# Edits to a minibinder against a ParB/Sulfiredoxin domain-containing protein

The target is a ParB/Sulfiredoxin domain-containing protein.

Target sequence: MEEEDNSLLDLRPVLIHIDCLKEHEECDPDYLEELLEKIVKDGELKRPIIVDSRTMIILDGHHRFLCIKKLGKRYIPAYLIDYSRPEIEVCSWNNTETITKEMVIEAALTGKKFPPKSTKHMVKIGGELYHITYIEKEHPYPLHAIP

Starting binder sequence: QNAYLGAKTRKEQREFLKNLLRGLRERYESGEISAKEAREIMYDIYRIAVAYGFPIEQQVDIVMEVFPGADREAVRALLEELLEEYARE

In silico complex, binder last:
């Protein structure tokens, strides 16, 4: 097996216009309100979201995306990754159904989104399987620095 | 608090996490902090473990080294709850 490329470990965030992004999963409205209050209290967004560079589909961070949108921001900090990479995998949080990358893409493109807390994105690095938050490094953006 | 950035090797990173966990254990067992406060500290330690890139089974191992009397499945369940909380943030 080839040594793993560490490019996923050195991601740099970029500001992406919110109108370019596509959701694949519904949010939990009660949790959305709680997160919004926390972000406002913190005065910053601590973790950029994860977005597929080819389709602009949000892979992780739907609640953060909607919070930033509700704050009237036009951009959100995001890490761009290529969702077609075999190191990226998706499964179900509840383990009762099979979820594939094709189903995620179809959900985003058709607008027939998954229920909240459905898709669980994983990344394989060095032969180990991690939740995608492993590459979703903290990189705080003060809210006033997000246009 | 970025002191965790000084730990460069896997061995140093494991030891740093274990030292934090030992401190948590002492404060909780002495009654200095409540169970709620202990969980908040555990969440902060979890975030460091994520930053170091420990997979969940290794995180469980590290916790069990400091809390050998704990139920391993209960430790795993706690770490999964913290993962869910972190992922939603």

All structures and binding outcomes here are computed predictions, not laboratory measurements.

## 1. Variant P55D/E85H

Combining P55D, in a binder loop, with E85H, in helix 4, ranks far worse than the starting design, which remains the working design. Pro55 originally rests against the target's Glu128 and Tyr130, while Glu85 grazes the target's Tyr31. The variant cannot be placed on the target with confidence, so its contacts are unknown. An aspartate near Glu128 could be repelled, but neither edit can be singled out.

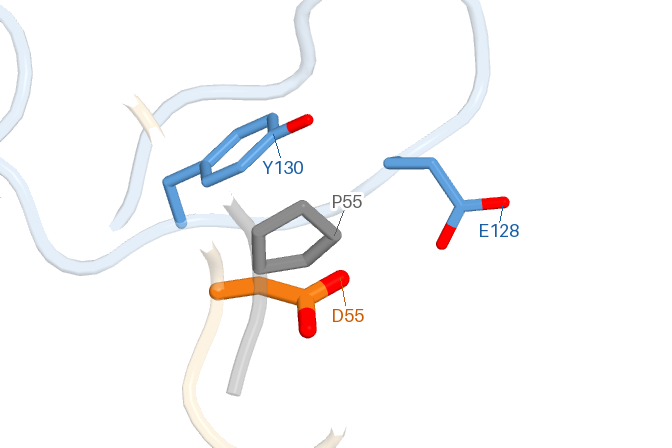
P55D beside target Glu128 and Tyr130, with the old side chain in gray, the new one in orange and target residues in blue. Each close-up shows one of several predicted models, with close polar atoms joined by dashes; the discussion ignores those that don't recur across predictions.

## 2. Variant A51N

With A51N in helix 2, predicted affinity is far higher. Alanine only brushes the target's Lys137. Asparagine packs against the target's Glu138 and hydrogen-bonds to that residue's backbone, while its own backbone bonds to Lys137. A small amide plausibly suits this loop because it can pair with exposed main-chain groups, which a methyl cannot.

The wider interface shifts too. Binder Tyr4 gains a hydrogen bond to Glu138, binder Arg47 packs against the same glutamate, and binder Val50 settles on the target's Tyr134. Backbone hydrogen bonds to the target's Tyr130 and Tyr31 are lost. A51N enters the working design.

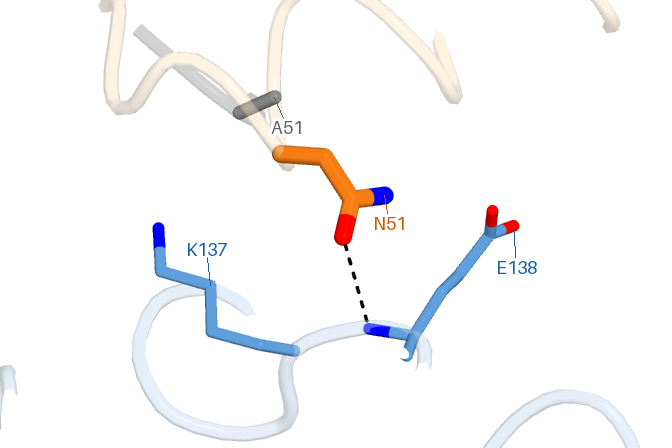
A51N with target Lys137 and Glu138.

## 3. Variant Y4N

Y4N, in the binder's N-terminal loop, is expected to reduce affinity. Tyrosine hydrogen-bonds to the target's Glu138, whereas asparagine finds no lasting partner, and binder Arg47 also stops packing on Glu138. Both side chains can donate a hydrogen bond, so the likely difference is reach. Tyr4 stays.

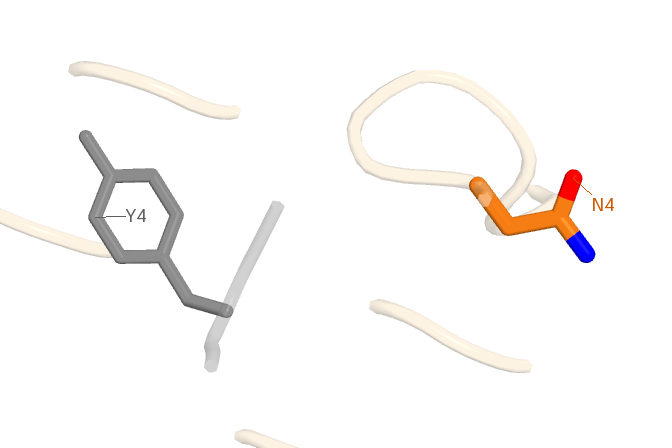
Y4N, with the old binder overlaid on the new pose and no target residue near enough to draw.

## 4. Variant N51Q/E84D

The variant carrying N51Q in helix 2 and E84D in helix 4 is predicted to bind far more weakly. Gln51 reproduces the asparagine's contacts with the target's Lys137 and Glu138. Asp84 keeps the salt bridge to the target's Lys117 but no longer lies against its Trp93. So small a change in contacts does not readily explain the drop, and the two edits cannot be separated. Both are discarded.

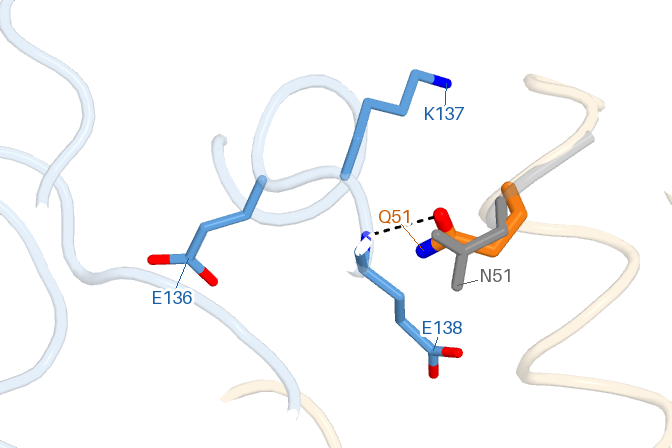
N51Q with target Glu136, Lys137 and Glu138.

## 5. Variant E40D

E40D, in helix 2, leaves predicted affinity about the same. Neither acid makes steady contact with the target, so shortening the side chain has little to disturb. The working design keeps Glu40.

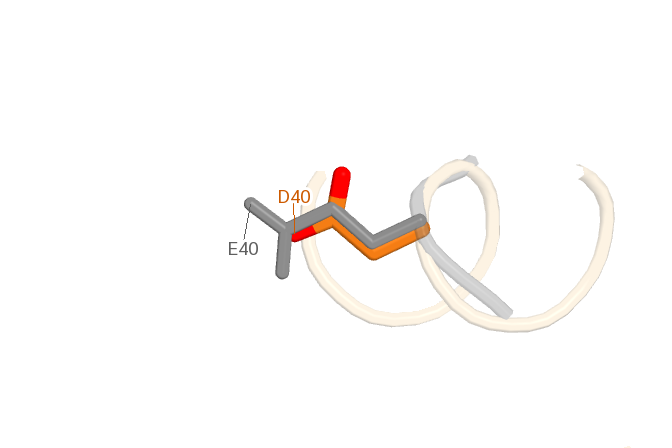
E40D, with no target residue close enough to show.

## 6. Variant P55S

The loop edit P55S ranks about level with the working design and is not adopted here. Proline packs on the target's Tyr130, while serine only skims Tyr130 and Tyr134. The proline's packing therefore seems dispensable, which suggests that losing its ring was not in itself the problem in variant 1.

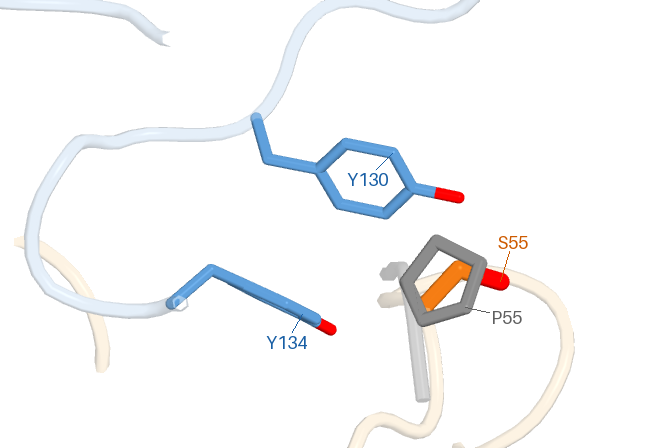
P55S with target Tyr130 and Tyr134.

## 7. Variant P55S/L83F

Pairing P55S with L83F, in helix 4, is expected to enhance affinity. Ser55 again trades packing on the target's Tyr130 for light contact with Tyr130 and Tyr134. Leu83 packs on the target's Trp93, and phenylalanine extends that contact to His131.

Since P55S alone makes little difference, L83F probably supplies the gain, its broad aromatic face fitting against the target's two ring systems. The improvement comes even though binder Gln59 loses a hydrogen bond to Tyr134 and binder Glu84 stops packing on Trp93. Both edits join A51N in the working design.

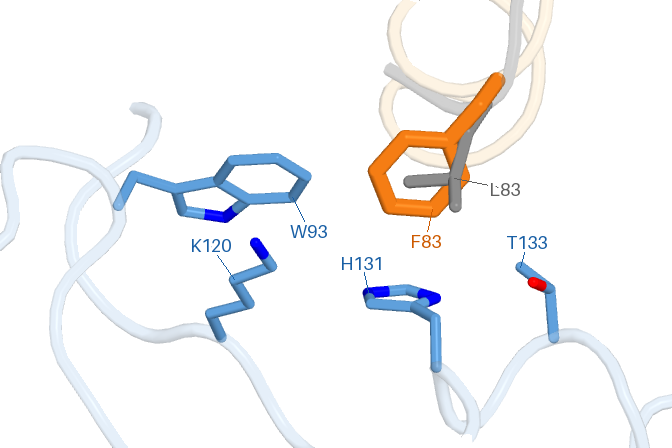
L83F with target Trp93, Lys120, His131 and Thr133.

## 8. Variant R88E

Predicted affinity is lower with R88E, near the end of helix 4. Arginine forms a salt bridge with the target's Asp28, and glutamate puts a like charge beside it. Packing on the target's Tyr31 and a backbone hydrogen bond to its His63 both survive, and binder Glu89 gains a backbone bond to Tyr31. The charge reversal is thus the likely cause, and Arg88 is retained.

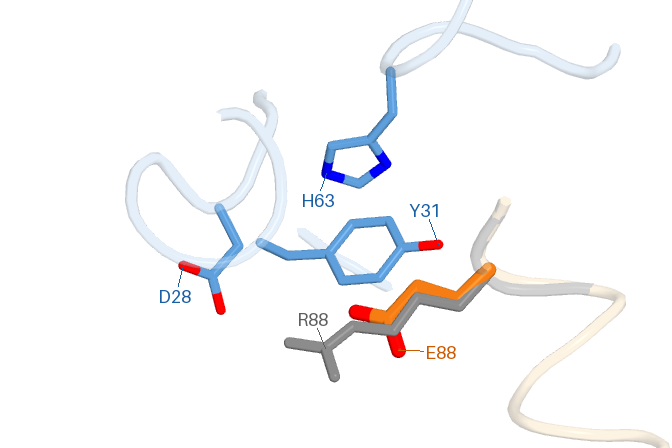
R88E with target Asp28, Tyr31 and His63.

## 9. Variant G53D

G53D, in the loop after helix 2, ranks worse. Glycine only grazes the target's Tyr130, Tyr134 and Lys137, whereas aspartate forms a salt bridge with Lys137. However, binder Val50 loses its packing on Tyr134, and the backbones of binder Asn51 and Phe54 lose their hydrogen bonds to Lys137 and Tyr134, respectively. New contacts from binder Asn2 to target Glu44 and from binder Arg47 to target Lys46 do not compensate. Adding a side chain appears to unsettle a close fit, so Gly53 stays.

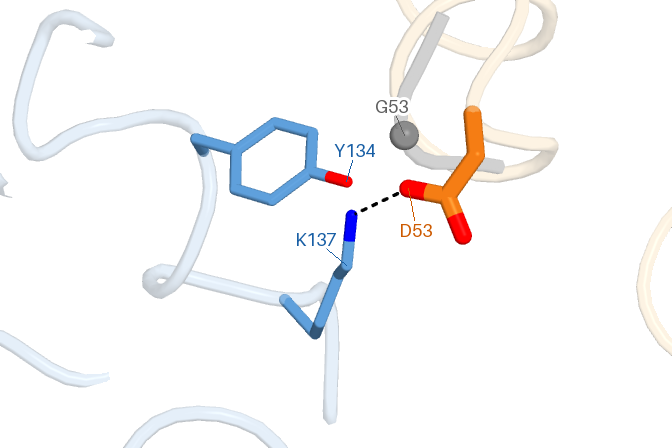
G53D with target Tyr134 and Lys137.

## 10. Variant E89N

Changing the binder's last residue with E89N is predicted to weaken binding. Glutamate packs on the target's Leu35, forms a salt bridge with the target's Arg47 and bonds through its backbone to Arg64. Asparagine keeps the Leu35 and Arg64 contacts and adds hydrogen bonds to the target's Tyr31, but loses the salt bridge. The shorter, neutral side chain changes both reach and charge, so either could matter. The edit is dropped.

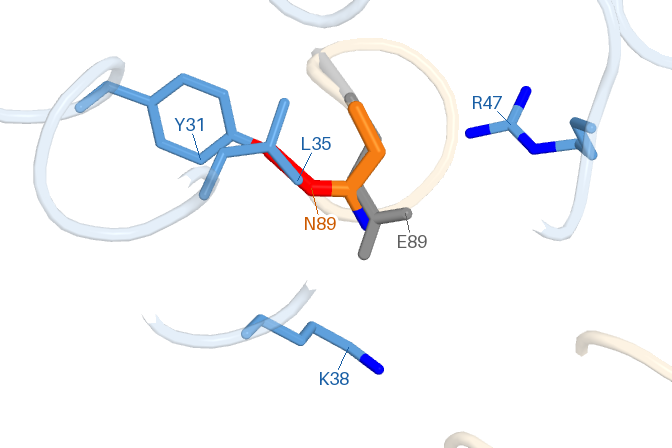
E89N with target Tyr31, Leu35, Lys38 and Arg47.

## 11. Variant E57K/D71S

Together, E57K in helix 3 and D71S in a loop produce essentially no change in predicted affinity. Neither position engages the target steadily before or after, which probably explains why even a charge reversal is tolerated. The working design is unchanged.

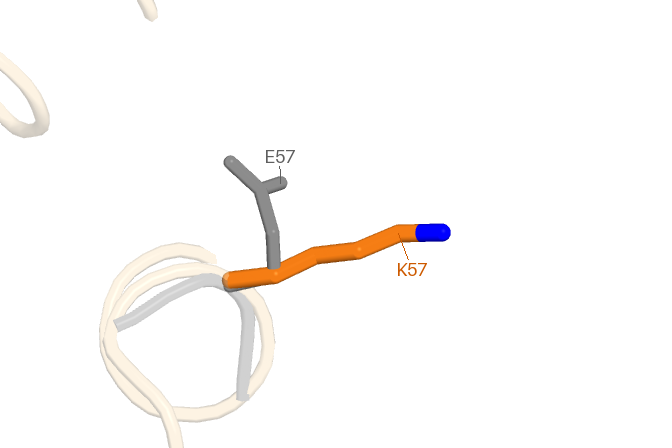
E57K, with no target residue within drawing distance.

## 12. Variant V50R

With V50R in helix 2, the binder is predicted to bind far more weakly. Valine packs on the ring of the target's Tyr134. Arginine instead packs against and hydrogen-bonds to the target's Thr133, while binder Tyr86 loses a hydrogen bond to the target's Arg47. A long, charged side chain seems a poor substitute for a compact hydrophobic one here, and Val50 is kept.

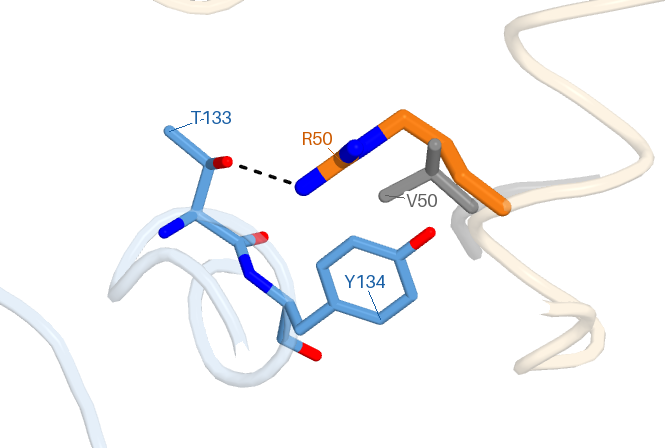
V50R with target Thr133 and Tyr134.

## 13. Variant A87N

A87N, in helix 4, ranks far worse. Alanine sits against the target's Trp93, but with asparagine no reliable binding arrangement emerges, so no new contacts can be read. A larger, polar group may not fit against the tryptophan, and asparagine also favors helices less than alanine does. Ala87 remains.

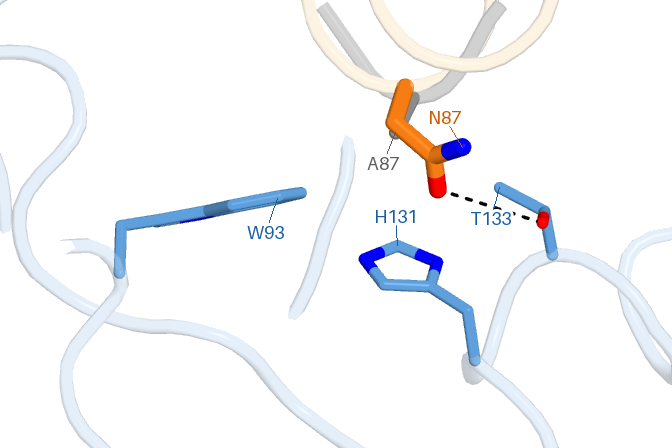
A87N with target Trp93, His131 and Thr133.

## 14. Variant E89D

The C-terminal edit E89D gives lower predicted affinity. Aspartate preserves the glutamate's contacts with the target's Leu35, Arg47 and Arg64, and adds a salt bridge to Lys38 and hydrogen bonds to Tyr31. Next door, however, binder Arg88 loses its salt bridge to the target's Asp28.

Asparagine and aspartate both bond to Tyr31 and both fare worse, so negative charge alone is not enough. Glutamate's extra length may let the terminus sit more favorably. Glu89 stays in the working design.

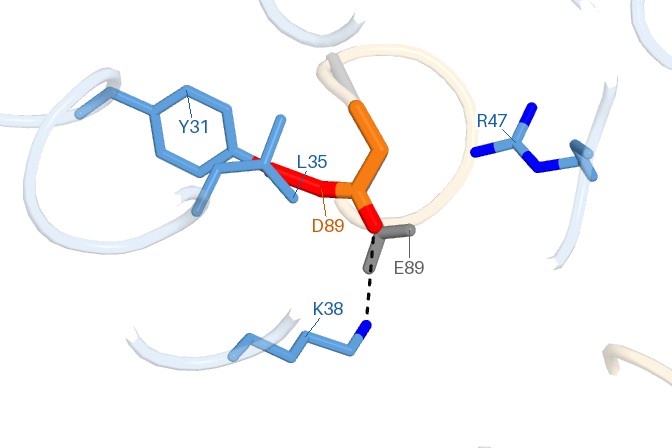
E89D with target Tyr31, Leu35, Lys38 and Arg47.

## 15. Variant E85L/Y86Q

The helix 4 pair E85L/Y86Q is expected to reduce affinity greatly. Position 85 merely gives up a glancing contact with the target's Tyr31. Tyr86 packs on the target's Arg47 and Thr133 and hydrogen-bonds to that arginine through both backbone and side chain, whereas glutamine hardly reaches either residue.

The bridge from binder Arg88 to target Asp28 also breaks, and new contacts with the target's Glu44, Lys46 and Glu138 do not offset the losses. Removing the tyrosine is the more plausible cause, though no variant isolates it. Neither edit is carried forward.

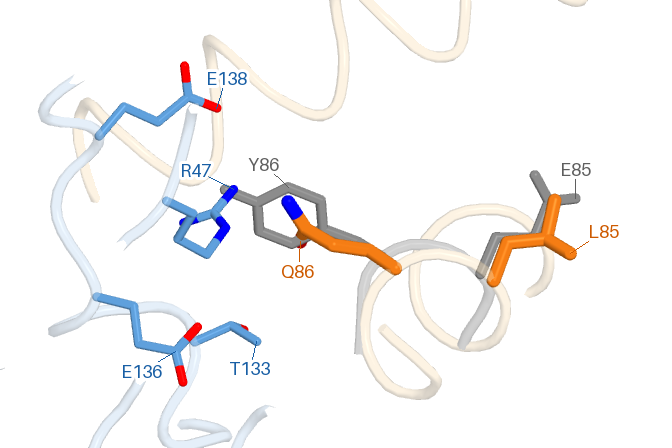
Y86Q and E85L with target Arg47, Thr133, Glu136 and Glu138.

## 16. Variant E40D/D71S

Combining E40D in helix 2 with the loop edit D71S ranks about the same as the working design. As in variants 5 and 11, neither position has a steady partner on the target. Both edits are left out.

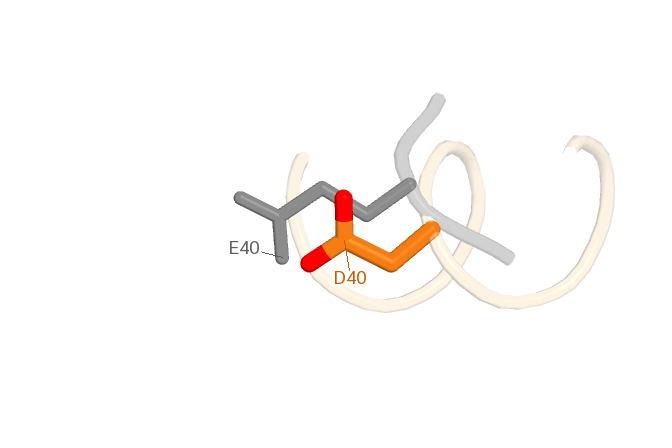
E40D in the double variant, with no target residue near enough to appear.

## The final design

The best design is variant 7, carrying A51N/P55S/L83F. It ranks far better than the starting design, and its interface is predicted with confidence.

Final binder sequence: QNAYLGAKTRKEQREFLKNLLRGLRERYESGEISAKEAREIMYDIYRIAVNYGFSIEQQVDIVMEVFPGADREAVRALLEELFEEYARE

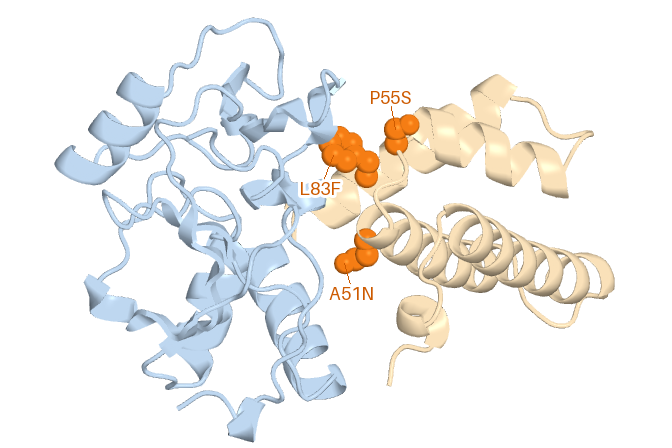
The final complex, with the target in pale blue, the binder in pale orange and side chains that differ from the start as orange spheres.

## What the target favors

Around the target's Tyr134, Lys137 and Glu138, the predictions favor a close fit with well-placed polar groups. Binder Asn51 bonds to the target's backbone, while binder Tyr4 and Arg47 reach the Glu138 side chain. Position 50 prefers a compact hydrophobe, and glycine at 53 appears to preserve the neighboring backbone bonds from Asn51 and Phe54.

Along helix 4, they favor an aromatic ring at 83 against the target's Trp93 and His131, with a small alanine at 87. Tyr86, against the target's Arg47 and Thr133, and Glu84, paired with its Lys117, also look worth keeping, although each was changed only alongside another edit. The terminus does best with a positive residue at 88 facing the target's Asp28 and a full-length glutamate at 89 facing the target's Arg47.

The predictions disfavor bulk or charge at 50 and 53, a larger polar residue at 87, an acid at 88, and shorter side chains at 4 and 89. Positions 40, 57 and 71 tolerate the edits tried, as 55 tolerates serine. Throughout, a new salt bridge or hydrogen bond is a poor trade when it displaces established contacts nearby.